# Fitting a minibinder to a Bursaphelenchus fatty-acid binding protein

This site asks a binder to cover exposed hydrophobic side chains while accommodating the lysines and backbone polar groups between them. The target is a lipocalin/cytosolic fatty-acid binding domain-containing protein from Bursaphelenchus, and the binder is a helical miniprotein of 92 residues. All structures and binding effects here are computed, not measured.

Target sequence: MAVELNDKQKLLLGEWKLESSENFDNYMKEIGIGLLKRKAGAVTKPNLKLSFDGTEWKVQVISTFKNDEWHFKLNEKARHHTIDGREFYIVAELTDDGKMIERQSNVEGDNSVTSVITRWVDEQGRLVAHMKANNVEAYRYYVRA

Starting binder: SENYTPEEKEEIAAELAILEAALEAFKQGGEPISEEEQEEIASELAGTLISLEEIRRRFDAMLEEMPPERAEMMRRQGDRILERIRELRAAQ

The two are predicted to dock like this:
Amino acid sequence: MAVELNDKQKLLLGEWKLESSENFDNYMKEIGIGLLKRKAGAVTKPNLKLSFDGTEWKVQVISTFKNDEWHFKLNEKARHHTIDGREFYIVAELTDDGKMIERQSNVEGDNSVTSVITRWVDEQGRLVAHMKANNVEAYRYYVRA
Amino acid sequence: SENYTPEEKEEIAAELAILEAALEAFKQGGEPISEEEQEEIASELAGTLISLEEIRRRFDAMLEEMPPERAEMMRRQGDRILERIRELRAAQ
Repeated sequence: MAVELNDKQKLLLGEWKLESSENFDNYMKEIGIGLLKRKAGAVTKPNLKLSFDGTEWKVQVISTFKNDEWHFKLNEKARHHTIDGREFYIVAELTDDGKMIERQSNVEGDNSVTSVITRWVDEQGRLVAHMKANNVEAYRYYVRA
Repeated sequence: SENYTPEEKEEIAAELAILEAALEAFKQGGEPISEEEQEEIASELAGTLISLEEIRRRFDAMLEEMPPERAEMMRRQGDRILERIRELRAAQ
């Protein structure tokens, strides 16, 4: 049975262009990203595309260095190999007020720092990505492409 | 080089793109690279497939785009990093 999105959830759909970030360097450092990659990440402005086929969500990240793509069903454990070379189990939840919450957990034998990443569209029409790892929080702000 | 597989050549290209983006960020910043940061950079680069000559070439190109006084300071830091990369790779 296909799942129907409400109006706030539908706002997530489409293609988004990174405009700005807050505290992203400290977040990258907290999750173990090396200095060169952090510096490269500070100047990279990836596009983000979210789509939903009625059953699965797809997220695409398009950047100068690498493209990434992953699929998931809400509330089901999936596996994601991140563009920066880490691997996690993820479980994604989508709230009634239009927030997509991605919770990472470690794969067997791995102790990489995990994050909770929450994405929503704010009142200004921007897609906001909030990232939290331990006590470090960061934001990335996207505008429709 | 001629000894690299297609997969290794793609890895080198990705590593070079990261280095170039990082150098651009350092060029735009104004802060000295701390000793701790120098060690982190050296360790990260030592683990790549990029040759020391290629790293030097790109670093020198960045310096040419800086005011002379700032370029001299950054050159000293870069020399220390390159020496450290050589040391780390030789220890393998």

The site includes a target helix carrying L35, L36, K37, K39, A40 and V43, and a loop carrying F65. Binder helix 1 reaches both, while helix 2 meets the start of the target helix. Each design mutates the running best, initially the starting binder.

## The binder's helices around target L35 and L36

In design 1, variant I18T/A25F is predicted to behave like the running best. On helix 1, F25 extends from target K39 to A42 and V43, while the smaller T18 gives up target A40 and F65. Binder E40 also loses its polar bonds, so gains and losses may cancel.

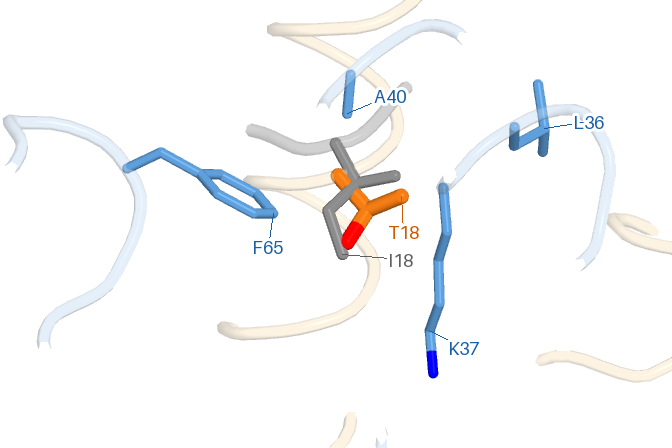
I18T beside target L36, K37, A40 and F65, with the old side chain gray, the new one orange and target residues blue. Each close-up shows one of several predicted models, with close polar atoms joined by dashes; the discussion ignores those that don't recur across predictions.

Design 2, A25L/E40L/E44D/L45F, is predicted to bind far less tightly than the running best. No reliable complex emerges. Binder E44 originally hydrogen-bonds to the backbone of target L35, L36 and K37, where a helix's first turn typically leaves NH groups free. Aspartate may be too short to cap them, but any of the mutations could contribute.

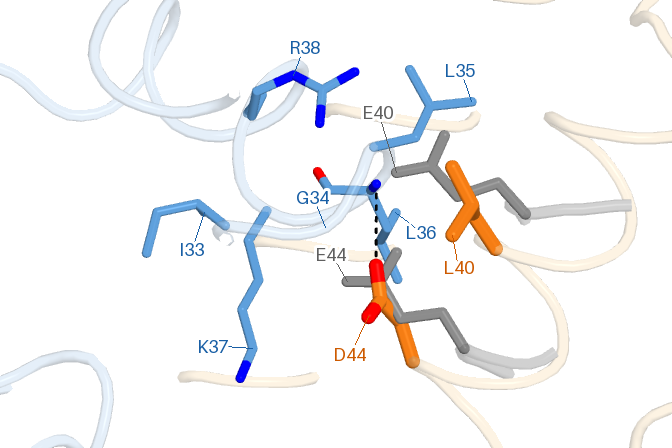
E44D and E40L beside target residues I33 through R38.

Prediction places design 3, A25P/E44F, far below the running best, again without a dependable binding arrangement. Phenylalanine cannot accept those backbone hydrogen bonds, and proline may distort helix 1.

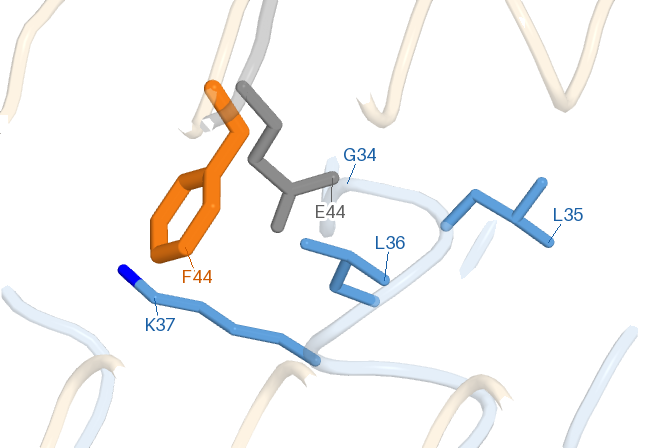
E44F, laid onto the earlier design's pose, beside target G34, L35, L36 and K37.

Swapping in A25P/I41F for design 4 is expected to weaken binding. P25 trades target K39 for V43, F41 touches the same target leucines as I41, and binder E44 loses its bond to target K37. Proline with E44 retained still yields a complex, hinting that E44F contributes to the previous loss.

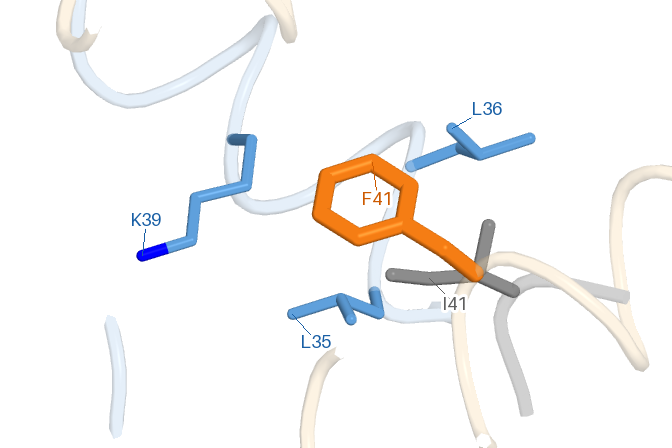
I41F beside target L35, L36 and K39.

Design 5, E44L/M74L, is a large step backward in predicted binding, and its placement on the target is uncertain. Binder M74, on helix 4, has no lasting target contact, so the likelier cause is a hydrophobic L44 facing backbone groups that need polar partners.

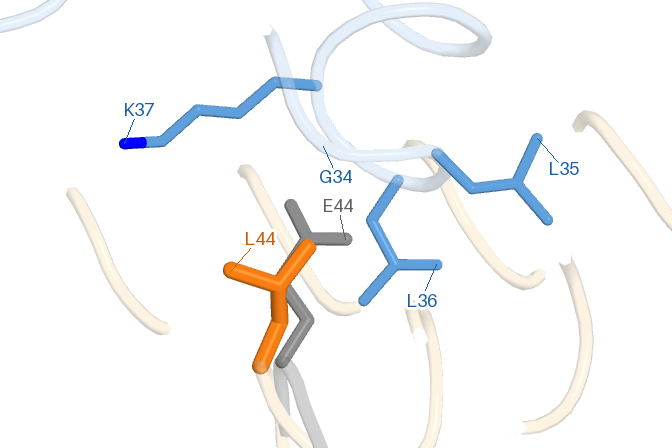
E44L, laid onto the earlier design's pose, beside target G34, L35 and L36.

## Helix 1 along the target helix and loop

Design 6, A25F/F26Y, is predicted to be a stronger binder and becomes the running best. F25 again spreads across target K39, A42 and V43. Y26 leaves target L35 but keeps K39, which gains a salt bridge from binder E37. Rings suit the hydrocarbon stem of a lysine, although design 1 shows that A25F does not guarantee a gain.

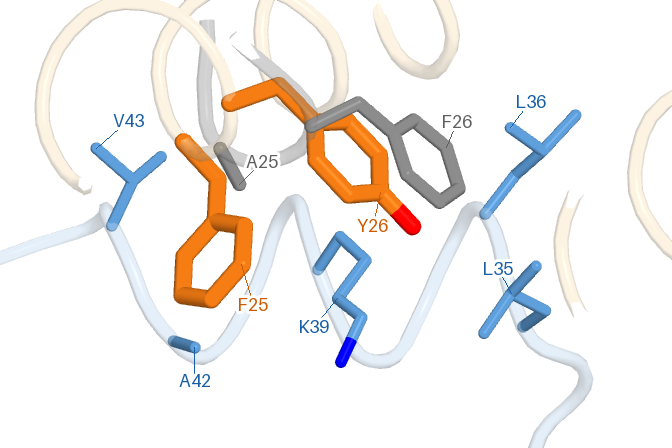
A25F and F26Y beside target L35, L36, K39, A42 and V43.

In design 7, A17I/I41E behaves as a predicted equal of the running best and is not kept. I17 touches target F65 just as alanine does, and E41 keeps target L36 while losing L35. One salt bridge replaces another, as binder E40 pairs with target R38 and binder E37 releases target K39.

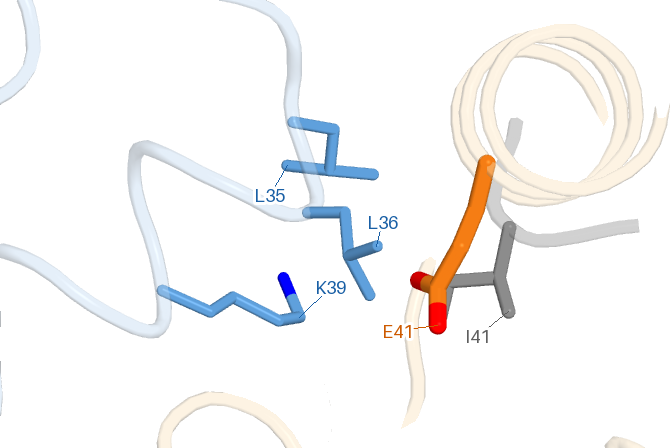
I41E beside target L35, L36 and K39.

The modelled complex of design 8, I18T/A21F, is tighter, making it the running best. Where A21 touches only target A40, F21 also reaches V43, T64 and F65, bridging the target's helix and loop. T18 withdraws from target F65, perhaps leaving room for the ring.

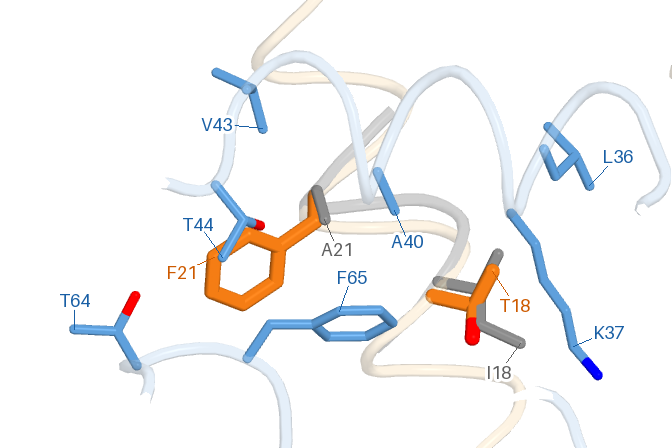
I18T and A21F beside target L36, K37, A40, V43, T44, T64 and F65.

Design 9, F21Y/A22V, ranks far below the running best in predicted binding. Y21 keeps the ring's contacts and adds hydrogen bonds to target T64 and F65, while V22 adds target K39. Binder E24 loses target V43, however, and binder I41 loses L36. The added bulk may shift the helices, but the contacts do not explain so large a drop.

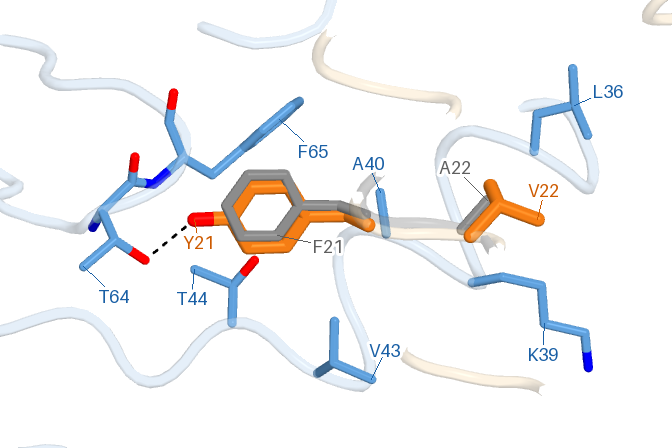
F21Y and A22V beside target L36, K39, A40, V43, T44, T64 and F65.

Introducing F21Y/Y26I/E37M/L45K in design 10 is expected to leave a much weaker binder, with no credible docked structure. It removes both a ring and a counter-charge from target K39 and puts a charge where binder L45 covers target L36. The individual costs cannot be separated.

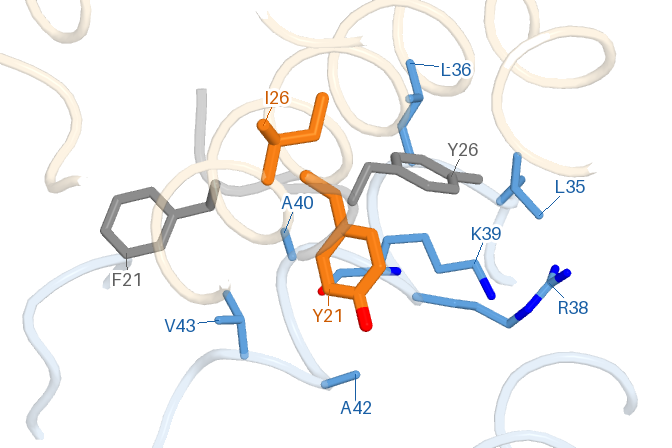
F21Y and Y26I, laid onto the earlier design's pose, beside target L35, L36, R38, K39, A40, A42 and V43.

Design 11, T18I/F25S/Y26W/L82I, is a major predicted setback. I18 regains target F65 and W26 reaches both target leucines, but S25 loses A42 and the salt bridge to K39 disappears. Binder position 82 stays off the interface. New contacts elsewhere apparently fail to replace the ring at 25, or themselves cause crowding.

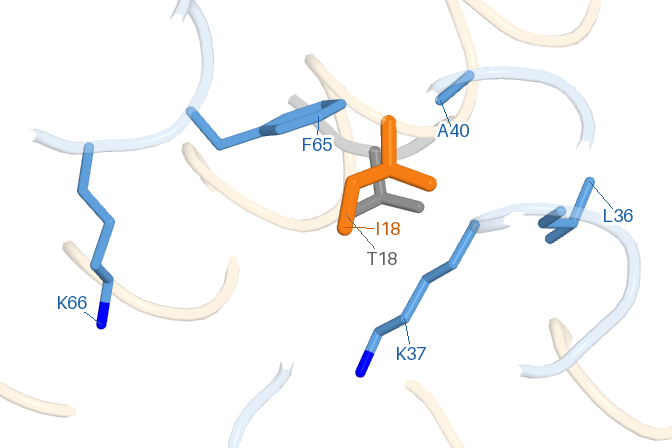
T18I beside target L36, K37, A40, F65 and K66.

Design 12, F25Q/Q28W, is also computed to be much weaker than the running best. Q25 abandons target K39 and A42 for V43, and W28 finds no stable contact where glutamine grazes V43. Binder F21 loses target T64 as well, suggesting that F25 helps seat the helix.

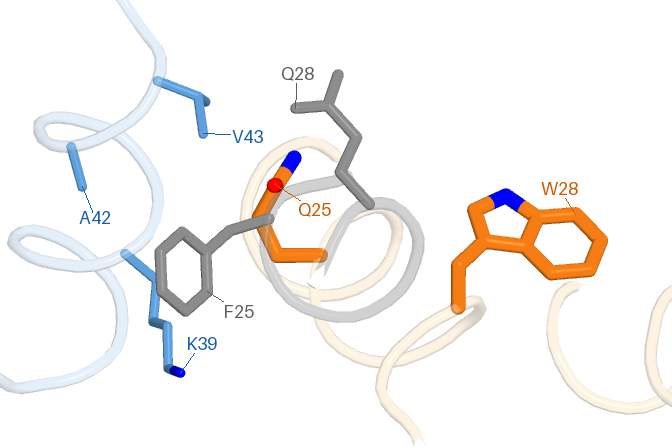
F25Q and Q28W beside target K39, A42 and V43.

## The aromatic face and the helix cap

In design 13, variant F25Y/E44S is predicted to match the running best, which stays in place. Y25 preserves the ring's contacts with target K39 and A42. S44 touches only target L36 and makes no backbone hydrogen bonds, so the cap appears dispensable here. A small polar residue may let water reach that backbone, whereas leucine or phenylalanine could shield it.

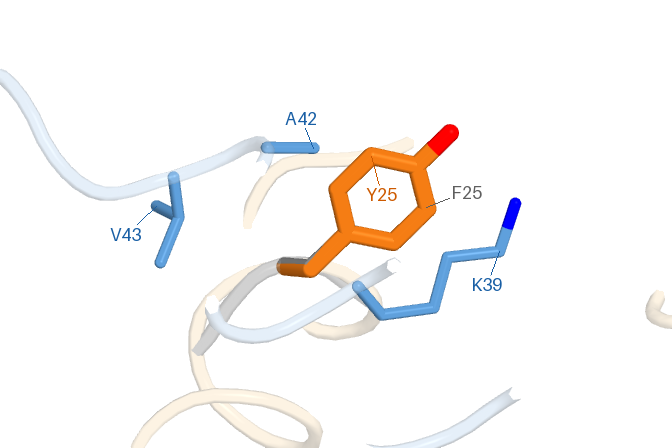
F25Y beside target K39, A42 and V43.

Design 14, T18Y/F21E, is modelled to bind less tightly. Y18 leaves target L36 for F65 and K66 and hydrogen-bonds to the backbone of target I83. E21 loses target T64 and places a carboxylate among mostly nonpolar side chains, a plausible penalty.

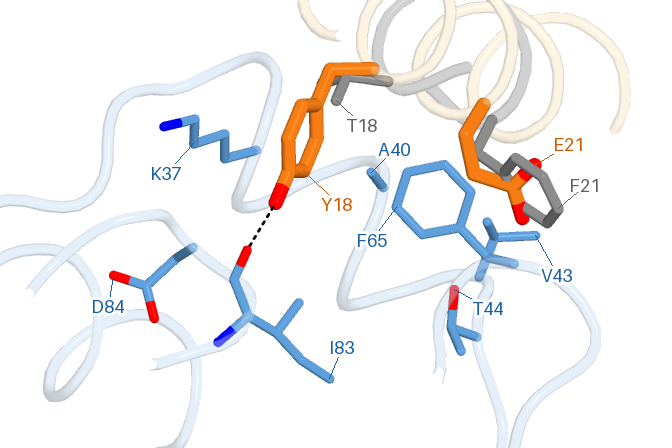
T18Y and F21E beside target K37, A40, V43, T44, F65, I83 and D84.

Prediction puts design 15, F21A/F25S/M66L/L82I, below the running best. A21 loses target V43 and T64, while S25 loses A42 but gains a hydrogen bond to the K39 backbone. Binder positions 66 and 82 make no sustained target contact, pointing to the missing rings as the probable cause.

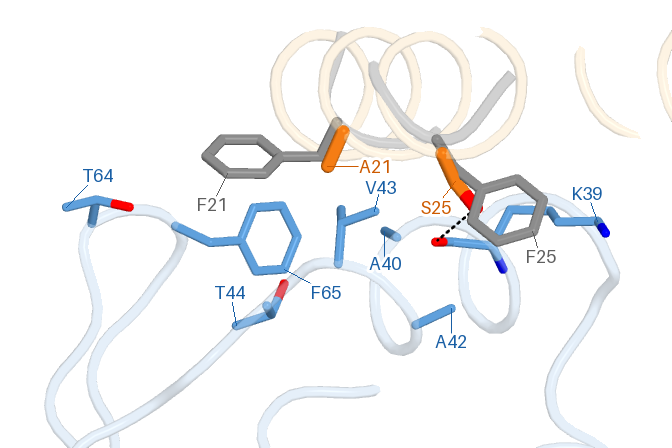
F21A and F25S beside target K39, A40, A42, V43, T44, T64 and F65.

Swapping in F25A/S34P/E44L/E87K for design 16 is expected to weaken binding greatly, and no trustworthy complex results. Binder positions 34 and 87 lie outside the interface. Removing the ring at 25 and placing leucine against the target backbone both echo earlier losses.

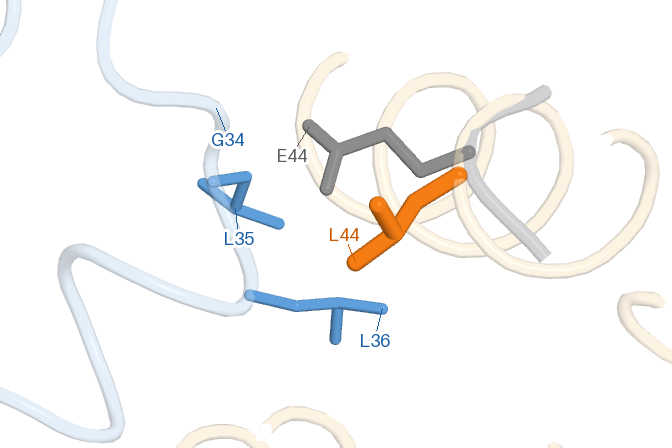
E44L, laid onto the earlier design's pose, beside target G34, L35 and L36.

## The rim and the contacts with target L36

Design 17, A14S/G29S/E40V/S43R, improves predicted binding and becomes the running best. S14 adds a hydrogen bond to target K66 where alanine has no steady contact. V40 offers target L35 a nonpolar neighbor in place of glutamate, while binder S29 and R43 stay off the target. Both interface changes are chemically sensible, but neither is tested alone.

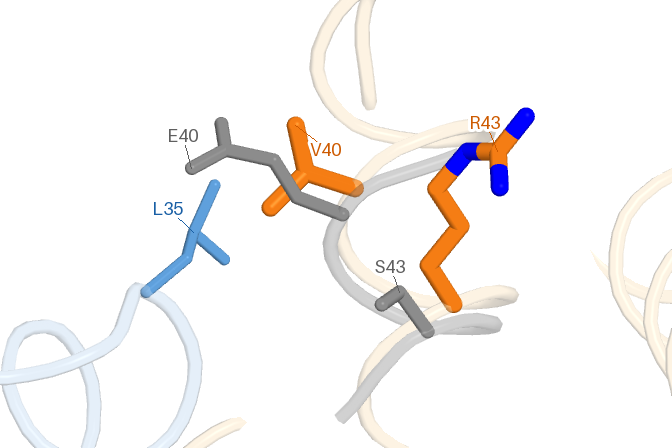
E40V and S43R, with target L35 drawn.

Design 18, T18V/L45K, is predicted to be far weaker than the running best. V18 trades target L36 and K37 for F65, and K45 loses the contact that leucine makes with L36. That target leucine thus loses partners on both binder helices, which may explain the drop.

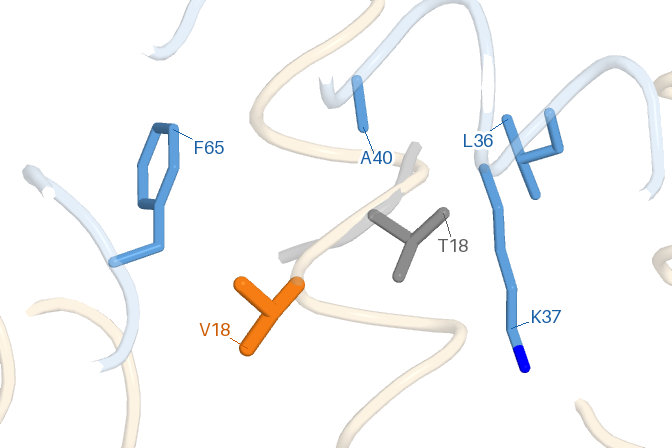
T18V beside target L36, K37, A40 and F65.

## The complex as a whole

Design 17 is the overall best, with a confidently modelled interface and much better predicted binding than the start. It carries A14S, I18T, A21F, A25F, F26Y, G29S, E40V and S43R.

Final binder: SENYTPEEKEEIASELATLEFALEFYKQSGEPISEEEQEVIARELAGTLISLEEIRRRFDAMLEEMPPERAEMMRRQGDRILERIRELRAAQ

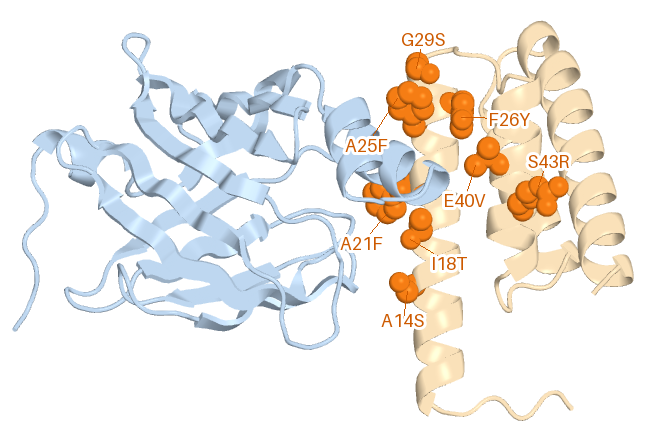
The final complex, with the target pale blue, the binder pale orange and side chains that differ from the start as orange spheres.

The predictions favor an aromatic face on binder helix 1: phenylalanine at 21 bridging target V43 and F65, phenylalanine or tyrosine at 25 over target K39 and A42, and tyrosine at 26 beside K39. Threonine at 18 and alanine at 22 accompany these rings, with serine at 14 reaching target K66. On helix 2, they favor nonpolar cover for the target leucines from V40, I41 and L45, although 41 tolerates glutamate in one design. Binder E37 pairs with target K39, and E44 caps the target helix, with serine tolerated alongside F25Y.

Because mutations come in groups, the warnings are inferences. The predictions disfavor bulky hydrophobes at binder position 44, lysine at 45, proline within helix 1 and loss of the rings at 21 or 25. Tyrosine at 21 appears only in designs that fare poorly, even when it adds hydrogen bonds.